This site asks a binder to solve two chemical problems at once: to complement a helix rich in positively charged arginines, and to cover neighbouring strands and loops that expose aromatic rings, prolines and backbone groups. The target is a GCN5-related N-acetyltransferase from Sandaracinus amylolyticus.

Target sequence: MELNEPEGTLRLRGFSLEDHDAFHAIWGDPEVIWWGHDPDREASRARLERVIASRARRGQGIGFWAIVDESIDDPGTRIVGDVVLQPAPFARGDLEIGWHLRRGCWGRGYAVRSARLLVRHAFDRLRLARVVAAIVPTNERSIAVAQRLGMRIEGRVMHGGMQHDLWALHRDD

The starting minibinder, with 69 residues and three helices: KKLTVEEIFQEMKKIMFKNKLGNEEEEELYKEYFELYKETEGLSDDDDEDNYEEFVDYADSFFTSGGNS

A model of the two together, with the target as the first chain:
Amino acid sequence: MELNEPEGTLRLRGFSLEDHDAFHAIWGDPEVIWWGHDPDREASRARLERVIASRARRGQGIGFWAIVDESIDDPGTRIVGDVVLQPAPFARGDLEIGWHLRRGCWGRGYAVRSARLLVRHAFDRLRLARVVAAIVPTNERSIAVAQRLGMRIEGRVMHGGMQHDLWALHRDD
Amino acid sequence: KKLTVEEIFQEMKKIMFKNKLGNEEEEELYKEYFELYKETEGLSDDDDEDNYEEFVDYADSFFTSGGNS
Repeated sequence: MELNEPEGTLRLRGFSLEDHDAFHAIWGDPEVIWWGHDPDREASRARLERVIASRARRGQGIGFWAIVDESIDDPGTRIVGDVVLQPAPFARGDLEIGWHLRRGCWGRGYAVRSARLLVRHAFDRLRLARVVAAIVPTNERSIAVAQRLGMRIEGRVMHGGMQHDLWALHRDD
Repeated sequence: KKLTVEEIFQEMKKIMFKNKLGNEEEEELYKEYFELYKETEGLSDDDDEDNYEEFVDYADSFFTSGGNS
């Protein structure tokens, strides 16, 4: 299952084990995964195996998606990050939307553009009433993404031992 | 003193990330911590199949994400 940006260069697809280098470039970088990056390539391989398996078990495109910029010629840098749609441990009954961009890929709209594709999947194919995100109040980049997606703060949740704002986006019903 | 749901997931994460568990060992870990989860949430054994599937889904989400960049 793939999602394609209608008038852009982004494609979303599931990860495979061949993506290990790109996955580690995201999840092994302490500036990207500031709450707990993977300490080595073996840890990232194990995480990659889990996200592949979880997506396959859940079906319907629920899980992690590689963000592929088809305009980038270098296959080593074409995957610019990931976006995720998965059960929200902090808001049971909802799916959370999340995004993680490689270092140096910030400020180019990748998170907003890819998250919009995934929101359309959630609302149109999965028929969800809303999607949520937990964002610490000091994470200015992610707040800007949530705002551009049209999300609004609807509460506060504890997640990972830290207080987060609960952001929500509702299908226009 | 009951563990919170988040403490349950944190304990499972520690065991899984520090040990190379096979499929059967992971399944036993999930079954063990599911019993603690039911105590914490006040859930009935009558709904085990549905509640277990939900528990696994939330645990997997907790293990694989945890934030936004």

All structures and outcomes here are computed, and none has been confirmed by experiment. Each mutant is made from, and compared with, the best design so far, called the reference. Mutations are always in the binder, and target residues are marked as such.

## Mutant 1

Q: In helix 1, F17 grazes target R47; in helix 2, E41 forms a salt bridge with target R92. How does F17->L + E41->Q affect the binder?

A: It probably matches the reference, which stays. L17 has no lasting contact and Q41 only brushes target R92, so the salt bridge seems dispensable.

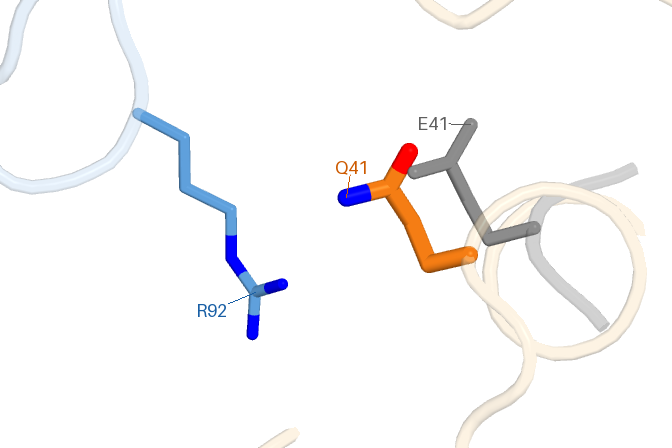
E41->Q beside target R92, with the old side chain gray, the new one orange and the target blue. Dashes in these pictures mark polar contacts in a single prediction; the text counts only contacts that most of the models share.

## Mutant 2

Q: Y58 in helix 3 lies against target P87, A88, P89 and R92 and hydrogen-bonds to the target G93 backbone. Terminal S69 contacts target V32, W99 and L101. Will Y58->W + S69->K bind worse?

A: No, about equally in the prediction, and neither mutation is kept. W58 retains target P89 and R92, while K69 moves to target W34 and W35, perhaps an even trade.

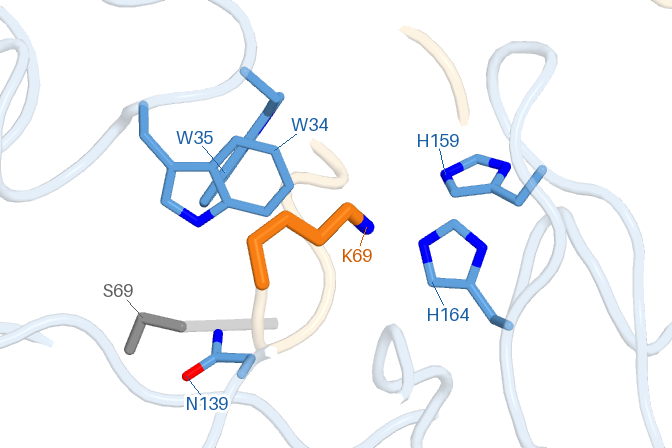
S69->K near target W34, W35 and N139, with the old binder overlaid on the new pose.

## Mutant 3

Q: Y58 covers the target's P87 to G93 stretch, and N68 in the tail hydrogen-bonds to target W34, W99 and N139. Would Y58->L + N68->S make the complex more or less stable?

A: It is modelled as about equally stable, so the reference stands. L58 touches only target R92, and S68 rests on target H164. The original hydrogen bonds apparently add little.

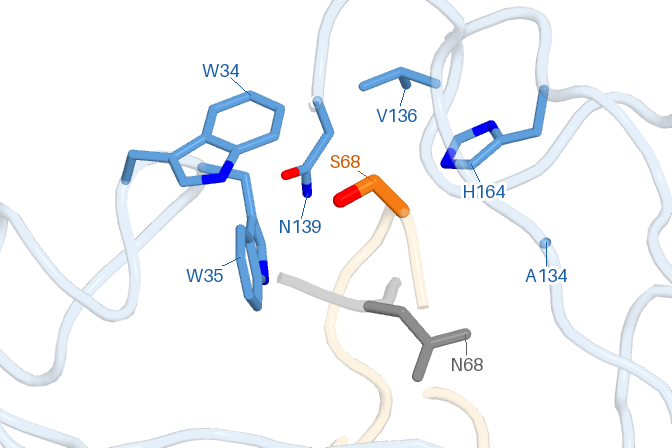
N68->S near target W34, N139 and H164, with the old binder overlaid on the new pose.

## Mutant 4

Q: E6 in helix 1 touches target H159 and hydrogen-bonds to the backbone of target G160 and G161; E41 pairs with target R92. Following E6->F + E41->D, how does binding compare?

A: It is predicted to be worse, and the pair is dropped. The binder's placement is too uncertain for contacts to explain why, though a phenylalanine side chain cannot make glutamate's hydrogen bonds.

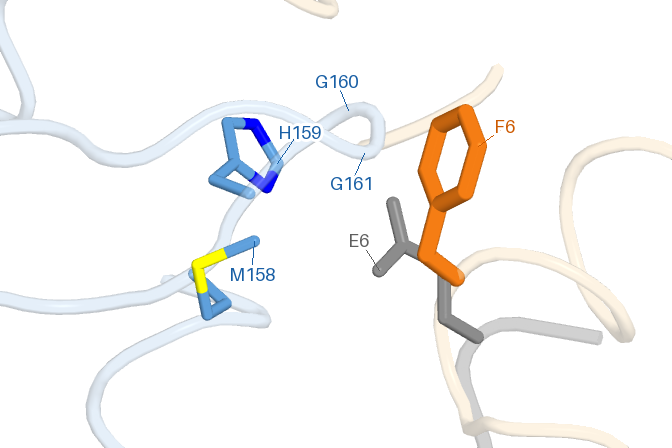
E6->F with target M158, H159, G160 and G161.

## Mutant 5

Q: In helix 3, T64 touches target V51 and F64 and hydrogen-bonds to target Q86, while S65 skims target W35, Q86 and E96. Does T64->I + S65->T reduce binding?

A: No, predicted binding increases, and this becomes the reference. I64 sits against target R50, V51 and F64. T65 meets target W27 and F64, and its backbone bonds to target W35. The added carbon plausibly covers this nonpolar patch better.

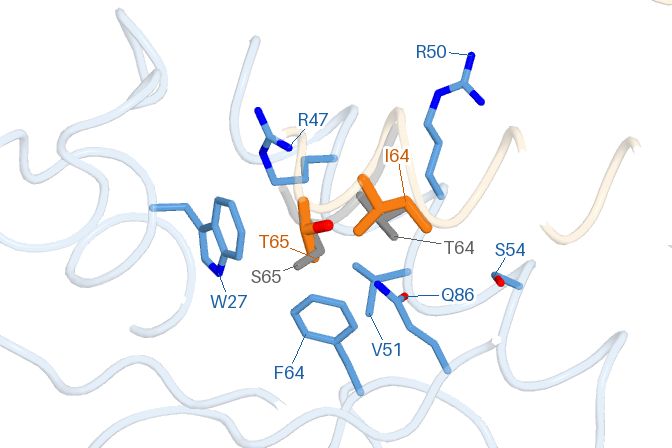
T64->I + S65->T among target W27, R50, V51 and F64.

## Mutant 6

Q: Y58 still covers the target's P87 to G93 stretch; S69 now contacts target G98, W99, H100 and S142. How does Y58->M + S69->Q affect the binder?

A: It probably outperforms the reference, and both mutations carry forward. M58 lies on target A88, P89 and R92. Q69 reaches target W34 and W35, with a backbone bond to target N139. Flexible methionine may fit more easily than a ring, but either change could be responsible.

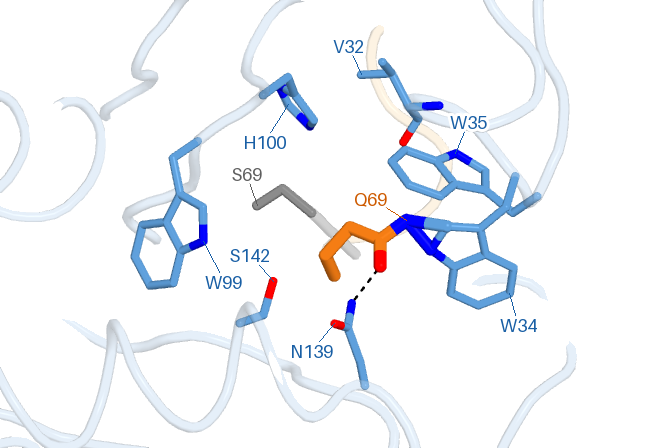
S69->Q near target W34, W35, W99 and N139.

## Mutant 7

Q: E6 engages the target's M158 to G161 turn, while F63 in helix 3 hardly reaches target R47 and R50. Will E6->Y + F63->I bind worse?

A: Yes, it is expected to, so the reference stays. I63 meets target R50, and Y6 touches only target G160. Losing the carboxylate's hydrogen bonds to the turn is a likely cause, consistent with mutant 4.

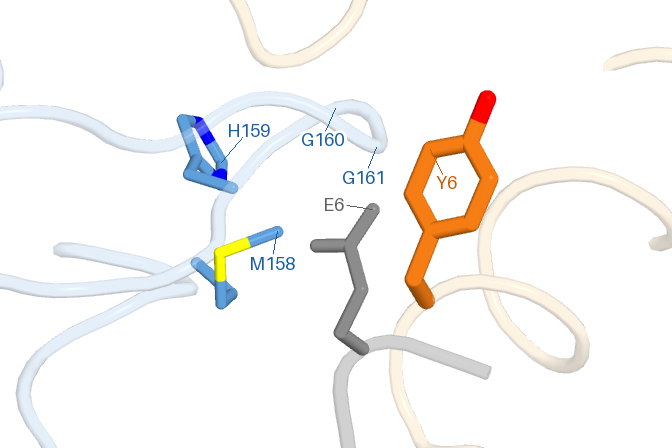
E6->Y beside target M158, H159, G160 and G161.

## Mutant 8

Q: E6 bonds to that same turn, and N68 now makes just a backbone hydrogen bond to target H164. Would E6->D + N68->F make the complex more or less stable?

A: More stable, as computed, and it becomes the reference. D6 keeps the hydrogen bonds and also presses against target G160. F68 nestles among target W34, W35, G160, M162 and H164. Both a shorter acid at the turn and a ring among aromatic neighbours could contribute.

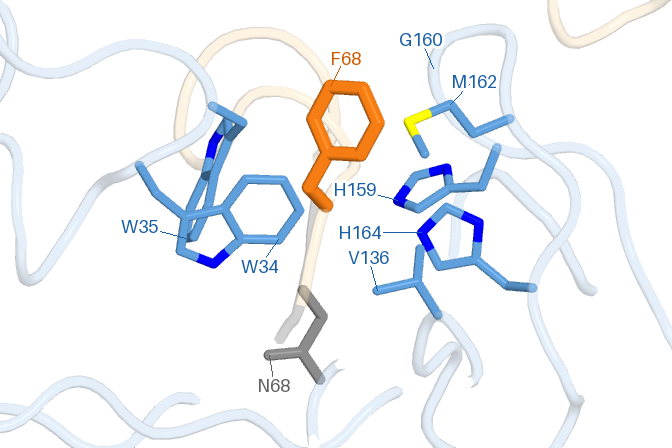
N68->F among target W34, W35, M162 and H164.

## Mutant 9

Q: F9 in helix 1 touches target P89. S61 in helix 3 sits against target Q86 and P89, hydrogen-bonding to target R58 and the target P87 backbone. Following F9->Y + S61->M, how does binding compare?

A: It is predicted to be far worse, and both are discarded. Y9 retains target P89, but M61 lies against target R50, V51, S54 and F64, without serine's hydrogen bonds. This suggests that new nonpolar contact cannot replace a small polar anchor.

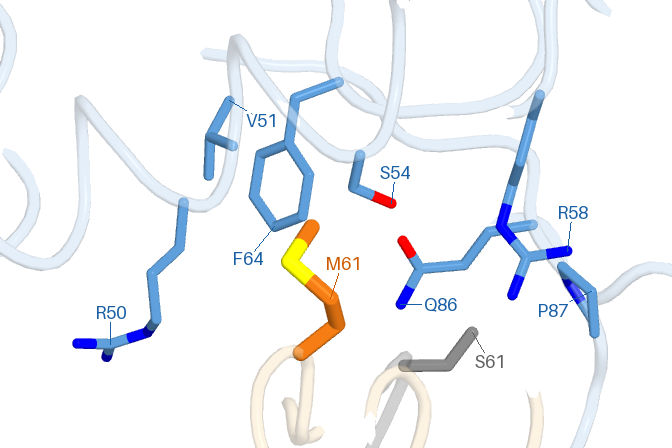
S61->M with target V51, S54, R58, F64 and P87.

## Mutant 10

Q: F9 rests on target P89, and T65 on target W27 and F64. Does F9->I + T65->I reduce binding?

A: Yes, modelled binding falls, and the reference stays. I65 keeps threonine's contacts and adds packing against target W35, but I9 nearly loses target P89. The cost may come from removing the ring from that proline or the hydroxyl from position 65.

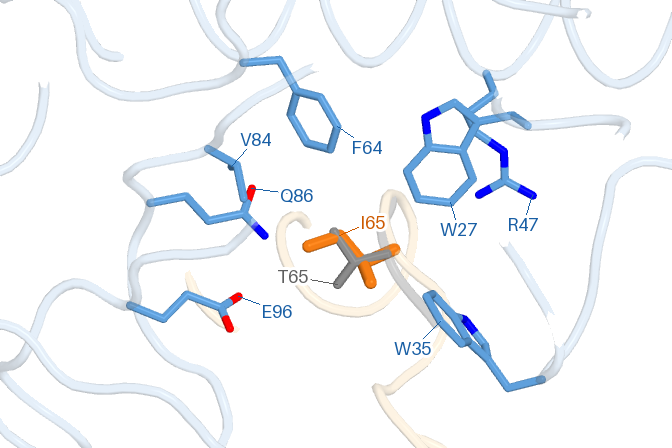
T65->I near target W27, W35 and F64.

## Mutant 11

Q: M58 contacts target A88, P89 and R92, and F68 occupies the cluster around target W34, W35 and H164. How does M58->W + F68->L affect the binder?

A: It probably underperforms the reference and is set aside. W58 covers target P87, P89 and R92, whereas L68 keeps only target W35. Leucine may be too small to span the cluster, though tryptophan could share the blame.

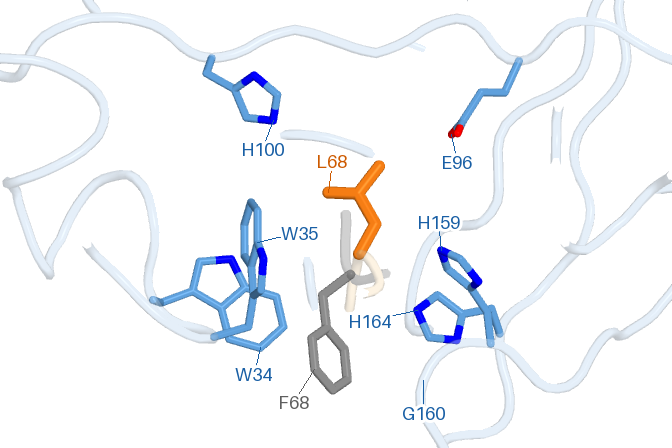
F68->L near target W34, W35, G160 and H164.

## Mutant 12

Q: E54 in helix 3 leans on target R92, and the Q69 backbone bonds to target N139. Will E54->K + Q69->S bind worse?

A: No, predicted binding is about equal, and the reference is unchanged. Neither new residue holds a contact, so both positions seem secondary. Binder F68 also loses part of its packing, which cautions against treating all its contacts as essential.

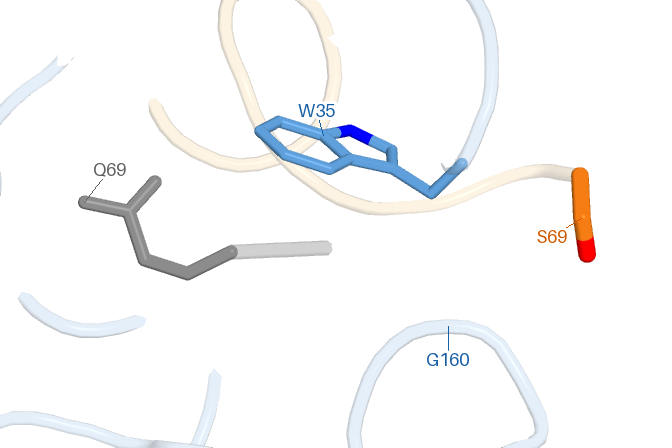
Q69->S near target W35 and G160, with the old binder overlaid on the new pose.

## Mutant 13

Q: E54 touches target R92, and S61 bridges target R58 and P87. Would E54->Q + S61->N make the complex more or less stable?

A: Far less stable in the model, so neither is kept. Q54 preserves its contact. N61 still bonds to the target P87 backbone but not to target R58, which also loses a backbone bond with binder D57 and a salt bridge with binder D60. Even a modestly larger polar residue appears to disturb this network.

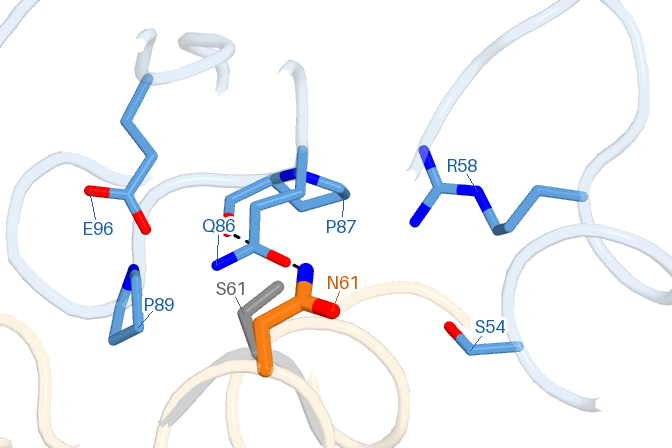
S61->N among target R58, Q86, P87 and P89.

## Mutant 14

Q: F17 has no persistent target contact, while S61 bonds to target R58 and P87. Following F17->Y + S61->Y, how does binding compare?

A: Computed binding is worse, and the reference stands. Y17 stays out of contact. Y61 reaches target Q86, A88, P89, F90, E96 and H159, but serine's bonds vanish and binder D6 loses much of its hold on the turn. The bulky ring probably disrupts more than it adds.

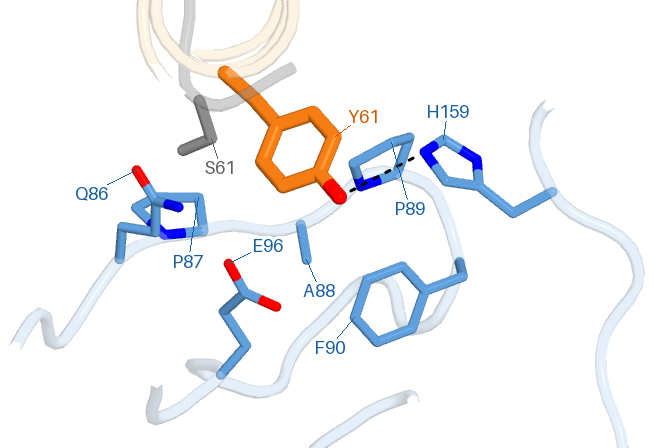
S61->Y among target Q86, P89, F90 and H159.

## Mutant 15

Q: D57 in helix 3 forms salt bridges with target R57 and R58, and I64 touches target R50, V51 and F64. Does D57->E + I64->T reduce binding?

A: No, predicted binding holds, though the reference is retained. Both replacements preserve these contacts. Tolerance of threonine at 64 hints that T65 matters more in mutant 5, although neither mutation is tested alone.

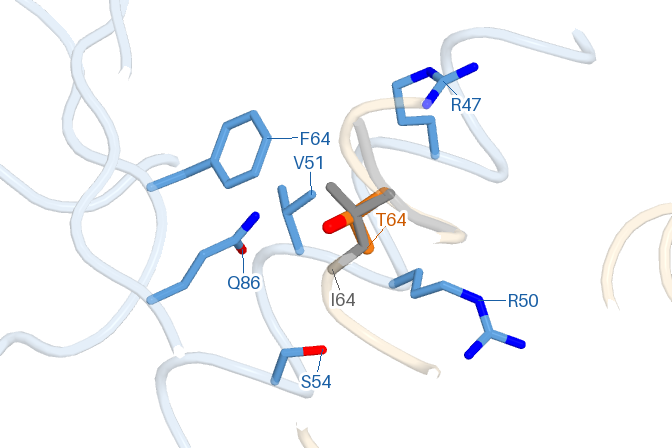
I64->T beside target R50, V51 and F64.

## Mutant 16

Q: D6 hydrogen-bonds to the backbone of target G160 and G161, and the Q69 backbone to target N139. How does D6->N + Q69->M affect the binder?

A: It probably falls short of the reference and is dropped. N6 loses the bond to target G161, while M69 shifts to target G98 and V136. A neutral amide may suit the turn less well than a carboxylate, in line with the other variants at position 6.

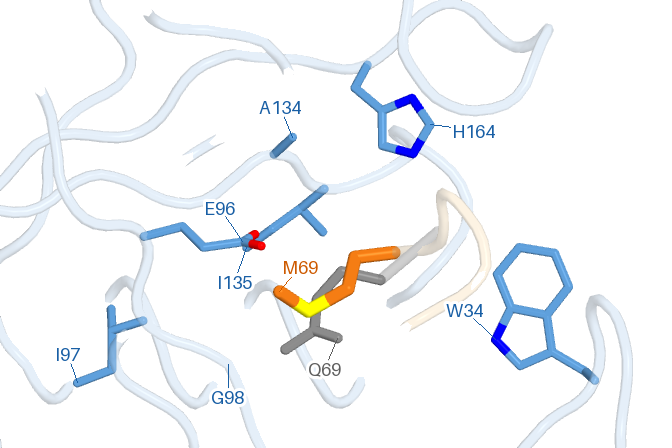
Q69->M near target W34, G98 and A134.

## Mutant 17

Q: D57 pairs with target R57 and R58, and Q69 bonds to target N139. Will D57->H + Q69->E bind worse?

A: No, it is expected to bind about equally, and the reference stays. E69 only grazes target W35. H57 gives up the salt bridges but lies against target R57, R58 and P87 and keeps its backbone bond, so packing may substitute for charge.

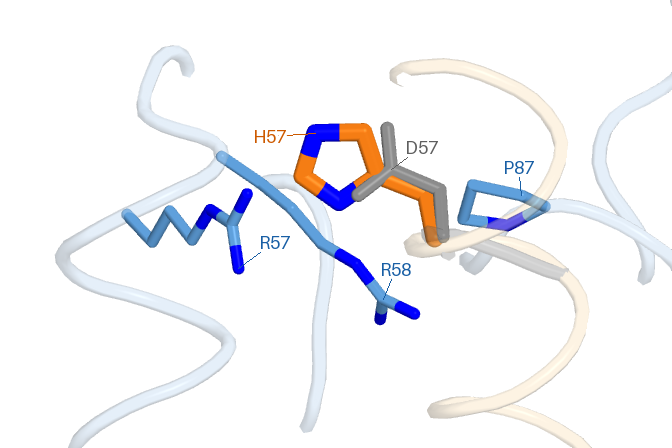
D57->H with target R57, R58 and P87.

## What the target wants

The best design is mutant 8, predicted to bind far better than the start. It carries E6->D + Y58->M + T64->I + S65->T + N68->F + S69->Q.

Final sequence: KKLTVDEIFQEMKKIMFKNKLGNEEEEELYKEYFELYKETEGLSDDDDEDNYEEFVDMADSFFITGGFQ

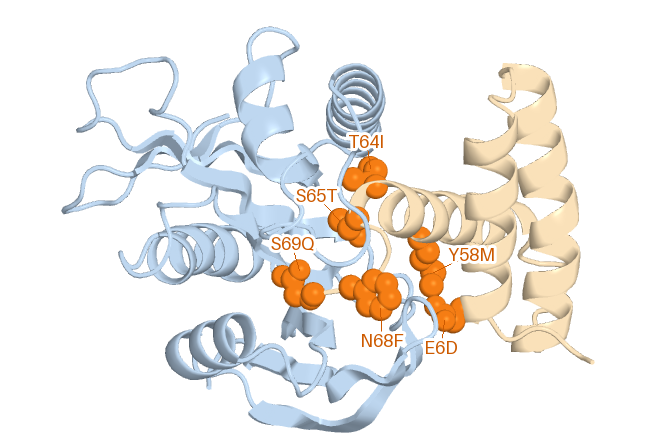
The final complex, with the target pale blue, the binder pale orange and side chains that differ from the start as orange spheres.

Helix 3 carries most of the modelled interface, supported by helix 1 and the tail. Because mutations come in pairs, preferences at single positions remain inferences. The predictions most clearly favor a small serine at binder position 61, linking target R58 and P87, and an acid at 6, facing the backbone of target G160 and G161.

They also favor nonpolar groups matched to each patch: binder F68 among target W34, W35 and H164, binder T65 against target W27 and F64, and binder M58 and F9 around target P89. Binder D60 pairs with the target's arginines and binder F62 touches target P89 and H159, though neither is varied.

There is more freedom at binder positions 41, 54, 57 and 69, and 64 accepts threonine or isoleucine. The changes to avoid, by these predictions, are enlarging residue 61, removing the charge at 6 and, less certainly, replacing the rings at 9 and 68 with aliphatic side chains.